# Fitting a nanobody to an eL8-family protein

The target is a ribosomal protein eL8/eL30/eS12/Gadd45 domain-containing protein from Oscillospiraceae: MPVNKILSMLGLCRRAGRIQLGHDPVLESVRSGKARLVLLARDLSAHTAGGIQYAAQQMGIPVCVLSCTMEEMGAALGKYAGAAAVEDTGFANKLKTLCTDR

The starting binder is a nanobody of 122 residues: QLQLVESGGGLVQAGGSLRLSCTASGFEELMGWFRQGPGKEREFVASIFSDDDSTYYADSVKGRFTISRDNAKNTLYLQMNSLKSEDTAVYYCATMGVKRTPNGILKLVFYWGKGTRVTVSS

Folding the sequences together gives this model.
Amino acid sequence: MPVNKILSMLGLCRRAGRIQLGHDPVLESVRSGKARLVLLARDLSAHTAGGIQYAAQQMGIPVCVLSCTMEEMGAALGKYAGAAAVEDTGFANKLKTLCTDR
Amino acid sequence: QLQLVESGGGLVQAGGSLRLSCTASGFEELMGWFRQGPGKEREFVASIFSDDDSTYYADSVKGRFTISRDNAKNTLYLQMNSLKSEDTAVYYCATMGVKRTPNGILKLVFYWGKGTRVTVSS
């Protein structure tokens, strides 16, 4: 998993206005059907991660667990956050490819 | 301090072509173009990764625009073909990447040009 590429692409998504950051905004994005991909920091609590993963599964939205911490994700995105929802199909498709890249 | 300088903007008739250039002292791992049309929010156009040249395009420009780069000249390009009036915008070059600070923390760096104006007339 090329975490630097993923974080750079997420930074691009944020500059494009196509991302939601944090637990509540991500859940709303998932439940409203806007989310196209969810990304989780590796050290997000099991309780918080499980709630988001369950909601995403119910809506058929893919989830990628990143190899970075919440601190690293927050530093890269300019907001402390352990979860992100990408609301653009094209960005989401590219990010899914990077997430599955060996 | 990294600076990005766009050039190649101008007035062109619909159906025409332009090539935009962006020069910099260096690029990070991700390079791209954004645009802002009159009265609109800034939108993504195209991106390219420096290591494998993989690209991504906004749906509105796929098949008409091509992003490329010349590493020897530290230059990013946007070839714009089959231009439409809705392509009228200020076009911005951008680069971003992740760097590890000396204390081991990952940090996103982002640099942004001042833009070059493209006007597509009917």

Residues are numbered sequentially along each chain, without an antibody numbering scheme. Every structure and binding effect here is computed, and none is measured.

The site on the target is mostly helical. L7, M9, L12, A16, A76 and F91 offer nonpolar surface, while K5, R15 and K94 carry positive charge and E72 and D88 negative charge. Each mutant is made from the best design so far, called the reference, and compared with it.

## V98L

Binder V98 rests against target N4 and L7. Should we expect the larger leucine to boost binding?

No, expect a decline. L98 keeps both neighbors and reaches target A76, but binder R100 loses its salt bridge to target E72. The extra bulk may displace the surrounding loop, and the starting design remains the reference.

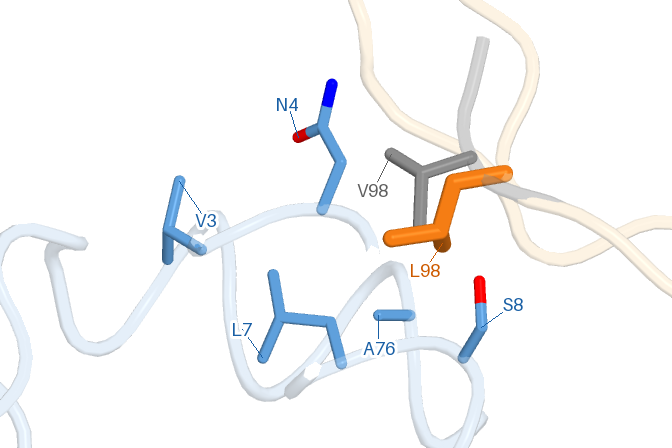
V98L is shown near target N4, L7 and A76, with the old side chain gray, the new one orange and target residues blue. Only one of the repeated predictions is pictured each time, with dashes for its possible hydrogen bonds; the text follows the consensus of the predictions, so the two can differ.

## S47P, M96T and R100N

Binder S47 grazes target L12, M96 lies against target G11 and L12, and R100 pairs with target E72. With proline, threonine and asparagine in their places, does the mutant retain, exceed or fall short of the reference's binding?

It is predicted to fall short. P47 still grazes L12, T96 only brushes target S8, and N100 finds no lasting partner. Lost packing and the lost salt bridge are plausible causes, though no single change can be blamed.

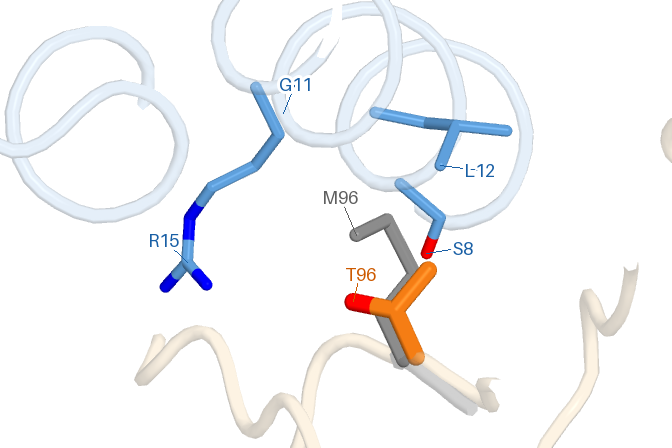
M96T is shown near target S8, G11, L12 and R15.

## F49Y

Binder F49 sits among target K5, M9 and K94. How should adding a hydroxyl to its ring affect binding relative to the reference?

Predicted binding is impaired. Y49 keeps the lysines but loses M9, and binder Y56 loses its hydrogen bond to target D88. A polar ring tip may fit poorly beside the nonpolar methionine.

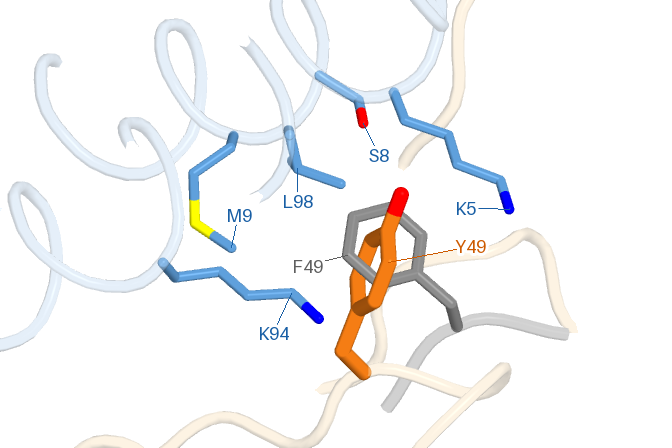
F49Y is shown among target K5, M9 and K94.

## V98H

Histidine puts a polar ring where binder V98 meets target N4 and L7. What outcome do we expect?

Probably greatly diminished binding. H98 only skims target N4, S8 and A76, and binder R100 and L106 both let go of target E72. Together with leucine, this suggests little room for anything larger than valine.

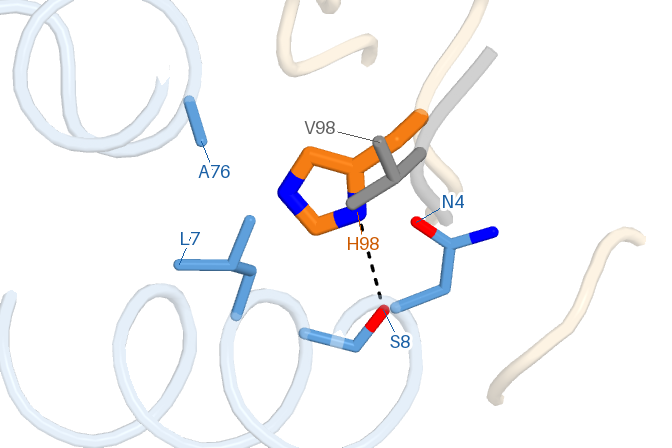
V98H is shown near target N4, L7, S8 and A76.

## E29I

Binder E29 lies against target S8 and hydrogen-bonds to it. Should we expect a boost from nonpolar isoleucine?

Yes, a boost is predicted, and this mutant becomes the reference. I29 gives up the hydrogen bond and makes only glancing contact with target K5 and S8, so the contacts do not explain the gain.

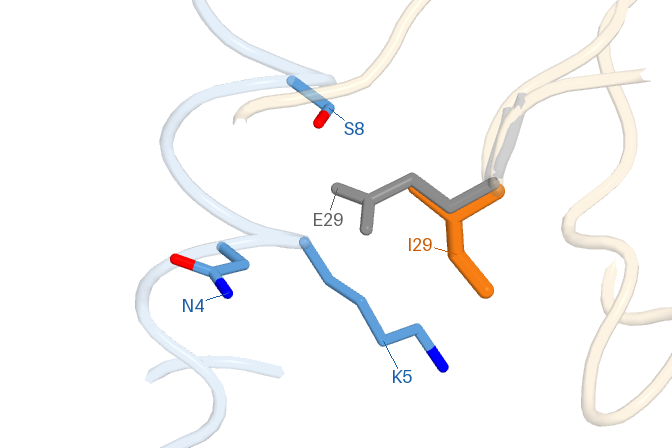
E29I is shown near target N4, K5 and S8.

## F110D

The ring of binder F110 leans on target R15. Does an aspartate mutant match, exceed or fall short of the reference?

It exceeds it in predicted binding, and F110D is carried forward. D110 forms a salt bridge with R15, while binder M96 and W112 also settle against that arginine. The likely benefit is that R15 gains an opposite charge while still having nonpolar neighbors.

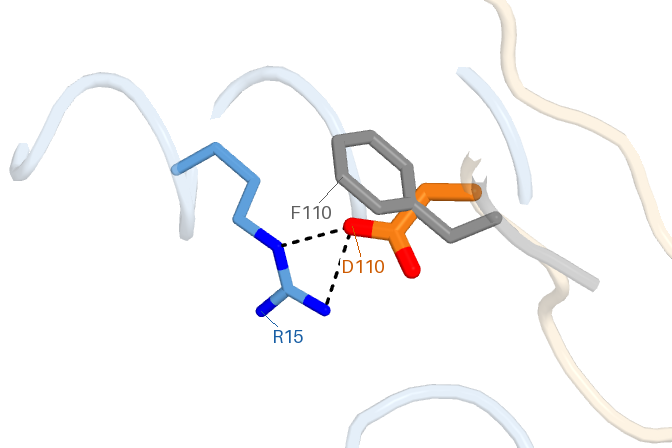
F110D is shown beside target R15.

## M96I

Binder M96 now touches target L12 and R15. Where should the shorter, branched isoleucine leave binding relative to the reference?

Predicted binding is comparable, so M96 stays. I96 keeps L12 and trades R15 for target S8, perhaps an even exchange.

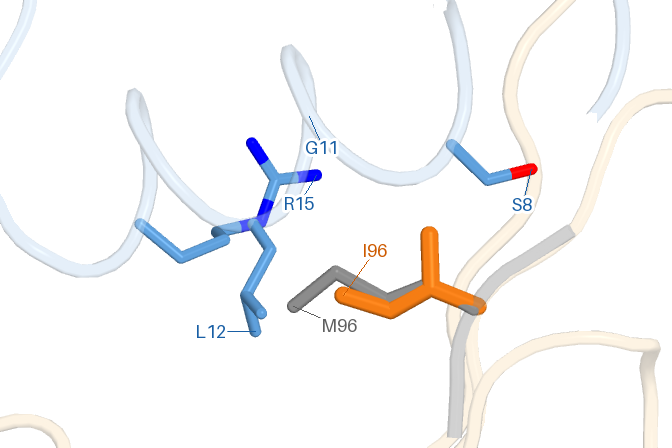
M96I is shown near target S8, G11, L12 and R15.

## S54T, V98A and L108V

Binder S54 hydrogen-bonds to target K94, V98 meets target N4 and L7, and L108 touches target G11 and A76. What do we expect from threonine, alanine and valine at these positions?

Probably unchanged binding, and the reference stands. T54 keeps its bond, A98 adds backbone hydrogen bonds to target N4 and S8, and V108 bonds backbone to backbone with A76. Binder L30 loses target M9, so gains and losses may cancel.

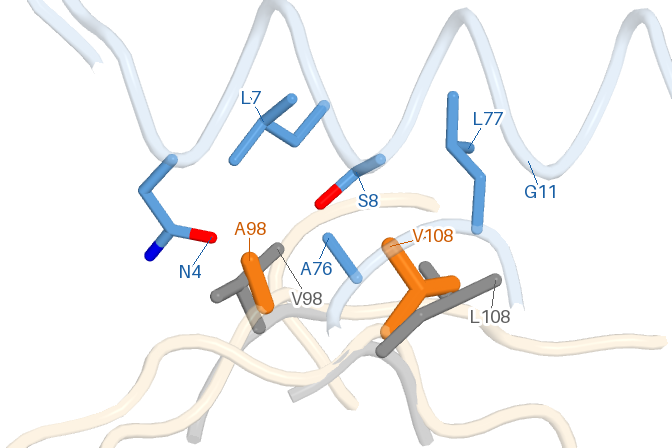
L108V and V98A are shown near target N4, L7, S8 and A76.

## L30I, F49M and L108V

Binder L30 covers target S8, M9 and L12, F49 touches target K5, M9 and K94, and L108 meets target G11 and A76. Should we expect these nonpolar swaps to boost binding?

Yes, a boost is predicted, and all three enter the reference. I30 keeps the same partners, M49 keeps K5 and M9, and V108 gains the backbone hydrogen bond with A76. Binder F44 also reaches target A16, although binder D52 loses its salt bridge to K5. The surfaces may fit better overall, but the credit cannot be divided among the changes.

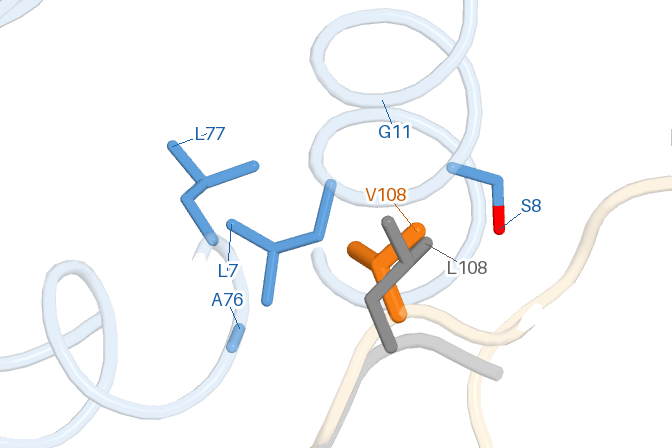
L108V is shown near target L7, G11, A76 and L77.

## I29D, M96I and V98A

Binder I29 brushes target K5 and S8, M96 touches target L12 and R15, and V98 meets target N4, L7 and S8. With aspartate, isoleucine and alanine there, is the reference's binding retained, exceeded or reduced?

It is predicted to be retained, and the changes are set aside. D29 and the backbone of A98 hydrogen-bond to S8, while I96 loses R15 and A98 loses L7. New polar contacts may offset the thinner packing.

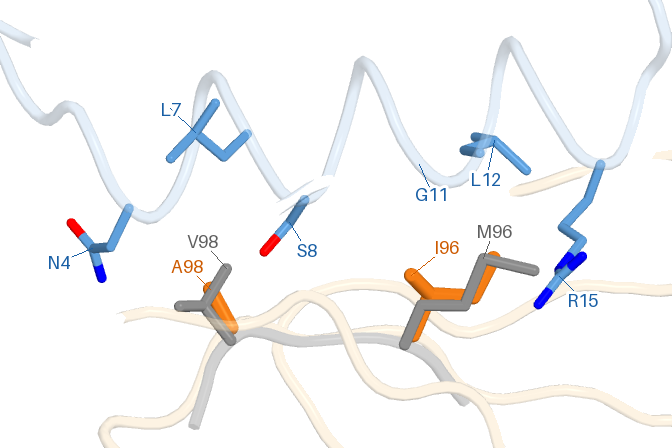
M96I and V98A are shown near target N4, L7, S8, L12 and R15.

## I29D

Now aspartate alone replaces binder I29, which lightly touches target K5 and S8. How should this mutant compare with the reference?

Predicted binding is comparable, and I29 stays. D29 hydrogen-bonds to S8, while binder S54 and Y56 lose their bonds to target K94 and D88. Since an acid is tolerated here, removing negative charge seems an incomplete explanation for the E29I gain.

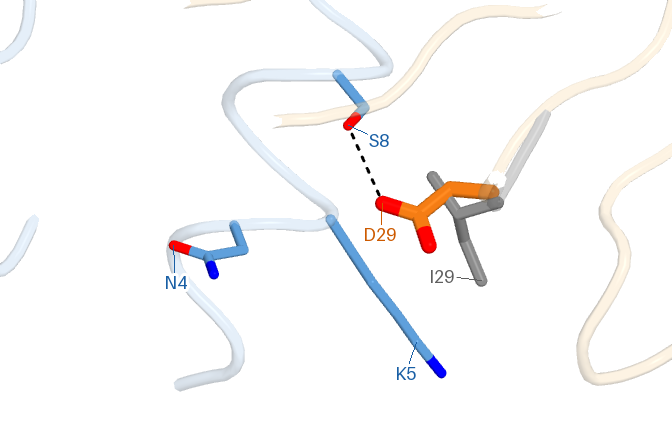
I29D is shown near target N4, K5 and S8.

## V98A

Binder V98 contacts target N4, L7 and S8. What is the expected outcome of trimming just this residue to alanine?

Probably unchanged binding, so valine remains. A98 loses L7 but keeps N4 and bonds to S8 through its backbone. This position seems to tolerate shrinking better than growing.

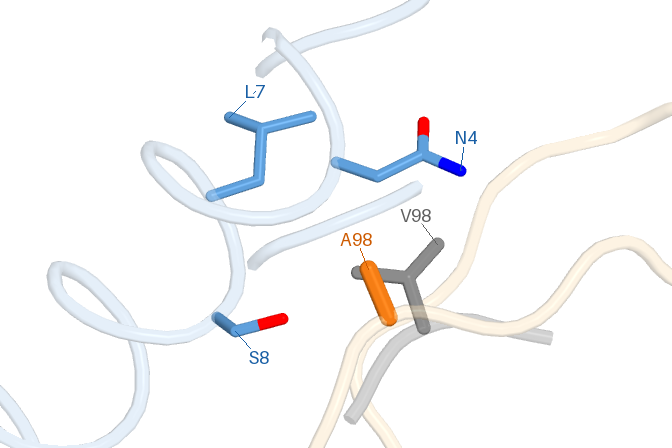
V98A is shown near target N4, L7 and S8.

## D51R

Binder D51 lies against target K5 in a salt bridge. Should we expect arginine to boost binding?

No, expect a decline. R51 makes no stable contact with the target, and binder L106 loses its backbone bond to target A76. Reversing the charge probably turns attraction to K5 into repulsion.

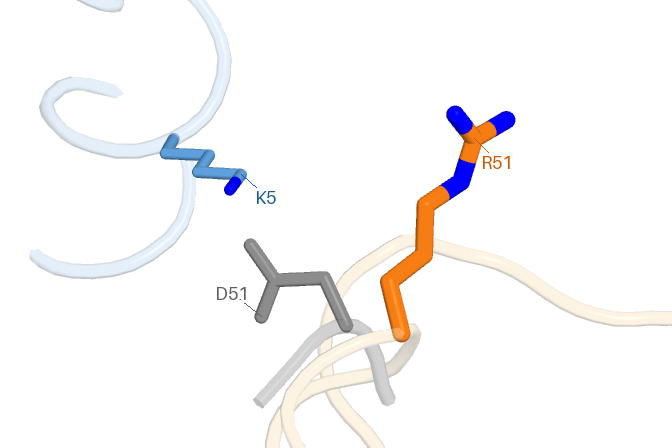
D51R is shown beside target K5.

## I29D, I30D and M49T

Binder I29 grazes target K5 and S8, I30 covers target S8, M9 and L12, and M49 touches target K5 and M9. With two aspartates and a threonine, does the mutant match, exceed or fall short of the reference?

It is predicted to fall far short. D30 gains a salt bridge to K5 but abandons its former neighbors, D29 has no steady partner, and T49 keeps only M9. Binder F44 also loses L12. Because I29D alone is neutral, suspicion falls on the other changes or the combination, probably for disrupting nonpolar packing.

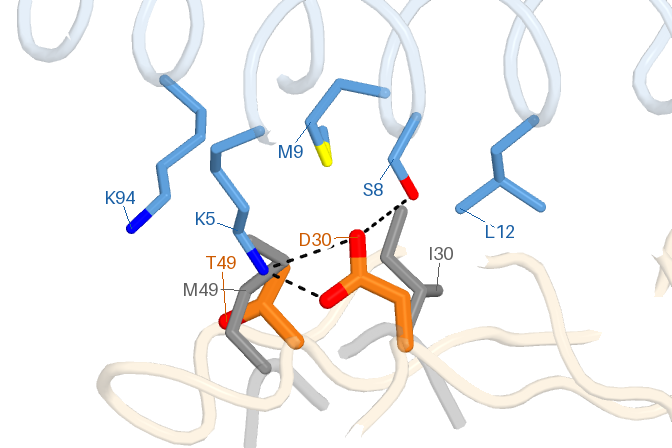
I30D and M49T are shown near target K5, S8, M9, L12 and K94.

## K107W

Binder K107 makes only slight contact with target A75 and A76. Where should a large aromatic tryptophan leave binding relative to the reference?

Predicted binding is severely impaired. W107 touches the same alanines just as lightly, while binder S54 and Y56 lose their hydrogen bonds. Neutral mutants lose those bonds too, so the contacts leave this large drop unexplained.

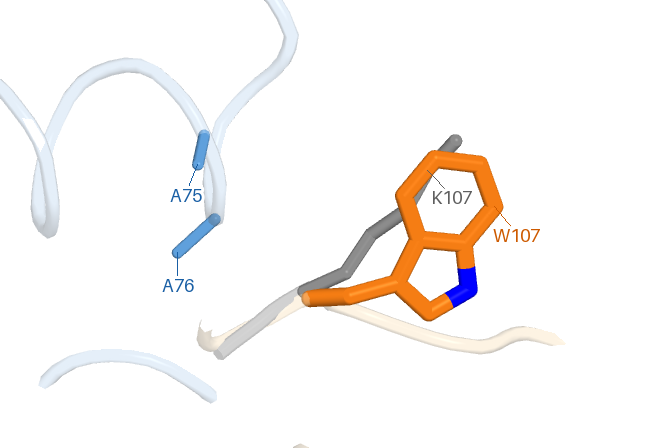
K107W is shown near target A75 and A76.

## D110Y

Binder D110 pairs with target R15. What outcome do we expect from tyrosine?

Probably greatly diminished binding. Y110 rests against R15 and hydrogen-bonds to the backbone of target G11, but the salt bridge is gone. Both aromatic residues tried here trail aspartate, which points to the charge pair as the useful feature.

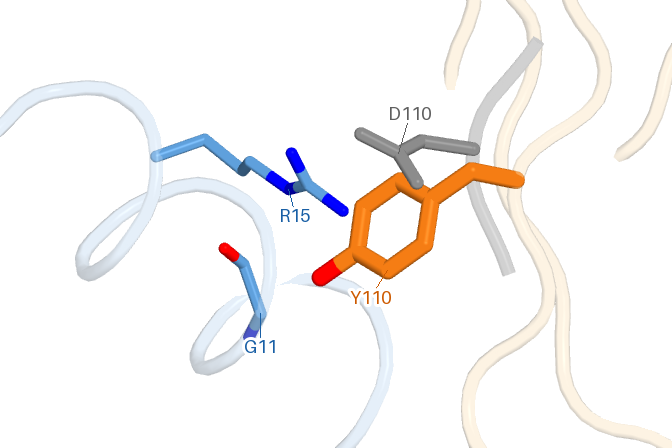
D110Y is shown near target G11 and R15.

## K107D

Aspartate reverses the charge of binder K107, at the fringe of target A75 and A76. Should we expect a boost?

No, expect a decline. D107 has no lasting target contact, and neighboring binder L106 loses its backbone bond to A76. Lysine may support the loop's shape or favor the acidic region around target E72, though neither idea is established.

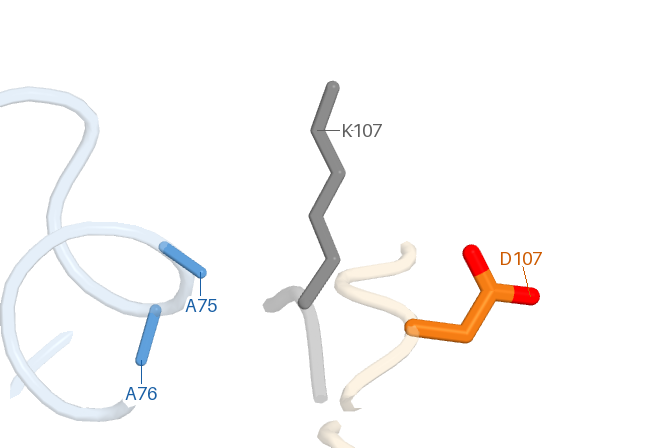
K107D is shown near target A75 and A76.

## The final design

The best design carries E29I, L30I, F49M, L108V and F110D: QLQLVESGGGLVQAGGSLRLSCTASGFEIIMGWFRQGPGKEREFVASIMSDDDSTYYADSVKGRFTISRDNAKNTLYLQMNSLKSEDTAVYYCATMGVKRTPNGILKVVDYWGKGTRVTVSS

Its predicted binding is far better than that of the start, and its interface is modelled with confidence.

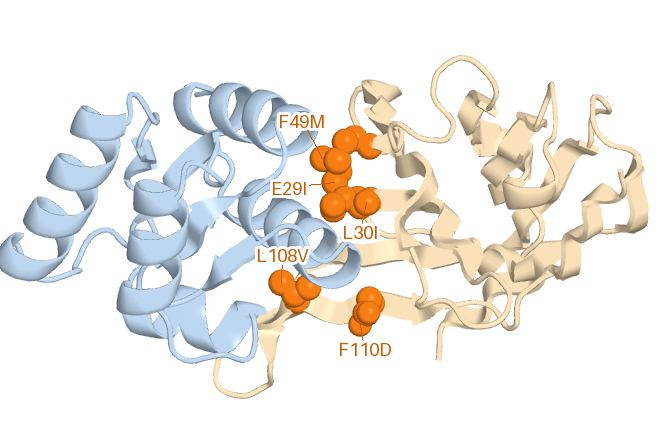
The final complex is shown with the target pale blue, the binder pale orange and the side chains that differ from the start as orange spheres.

## What this target wants from a binder

The predictions favor a nonpolar center. Binder I30, F34, F44 and M96 gather around target L12, I30 and M49 cover target M9, and F44 and Y56 meet target F91. Isoleucine serves about as well as methionine at binder position 96.

Around that center, they favor acids facing the target's positive charges, especially binder D110 at target R15 and binder D51 at target K5. Binder D52 and S54 also engage target K94. In the binder's long loop, position 98 does best with a small valine or alanine, L106 and V108 bond through their backbones to target A76, and lysine is the best residue tried at 107. Binder position 29 accepts isoleucine or aspartate.

The predictions argue against extra bulk at binder position 98, tyrosine at 49, arginine at 51, aromatics at 110, tryptophan or aspartate at 107, and probably polar residues at 30 and 49 together. An added hydrogen bond or salt bridge is no assurance of a predicted gain, especially when existing packing or a charge pair is given up for it.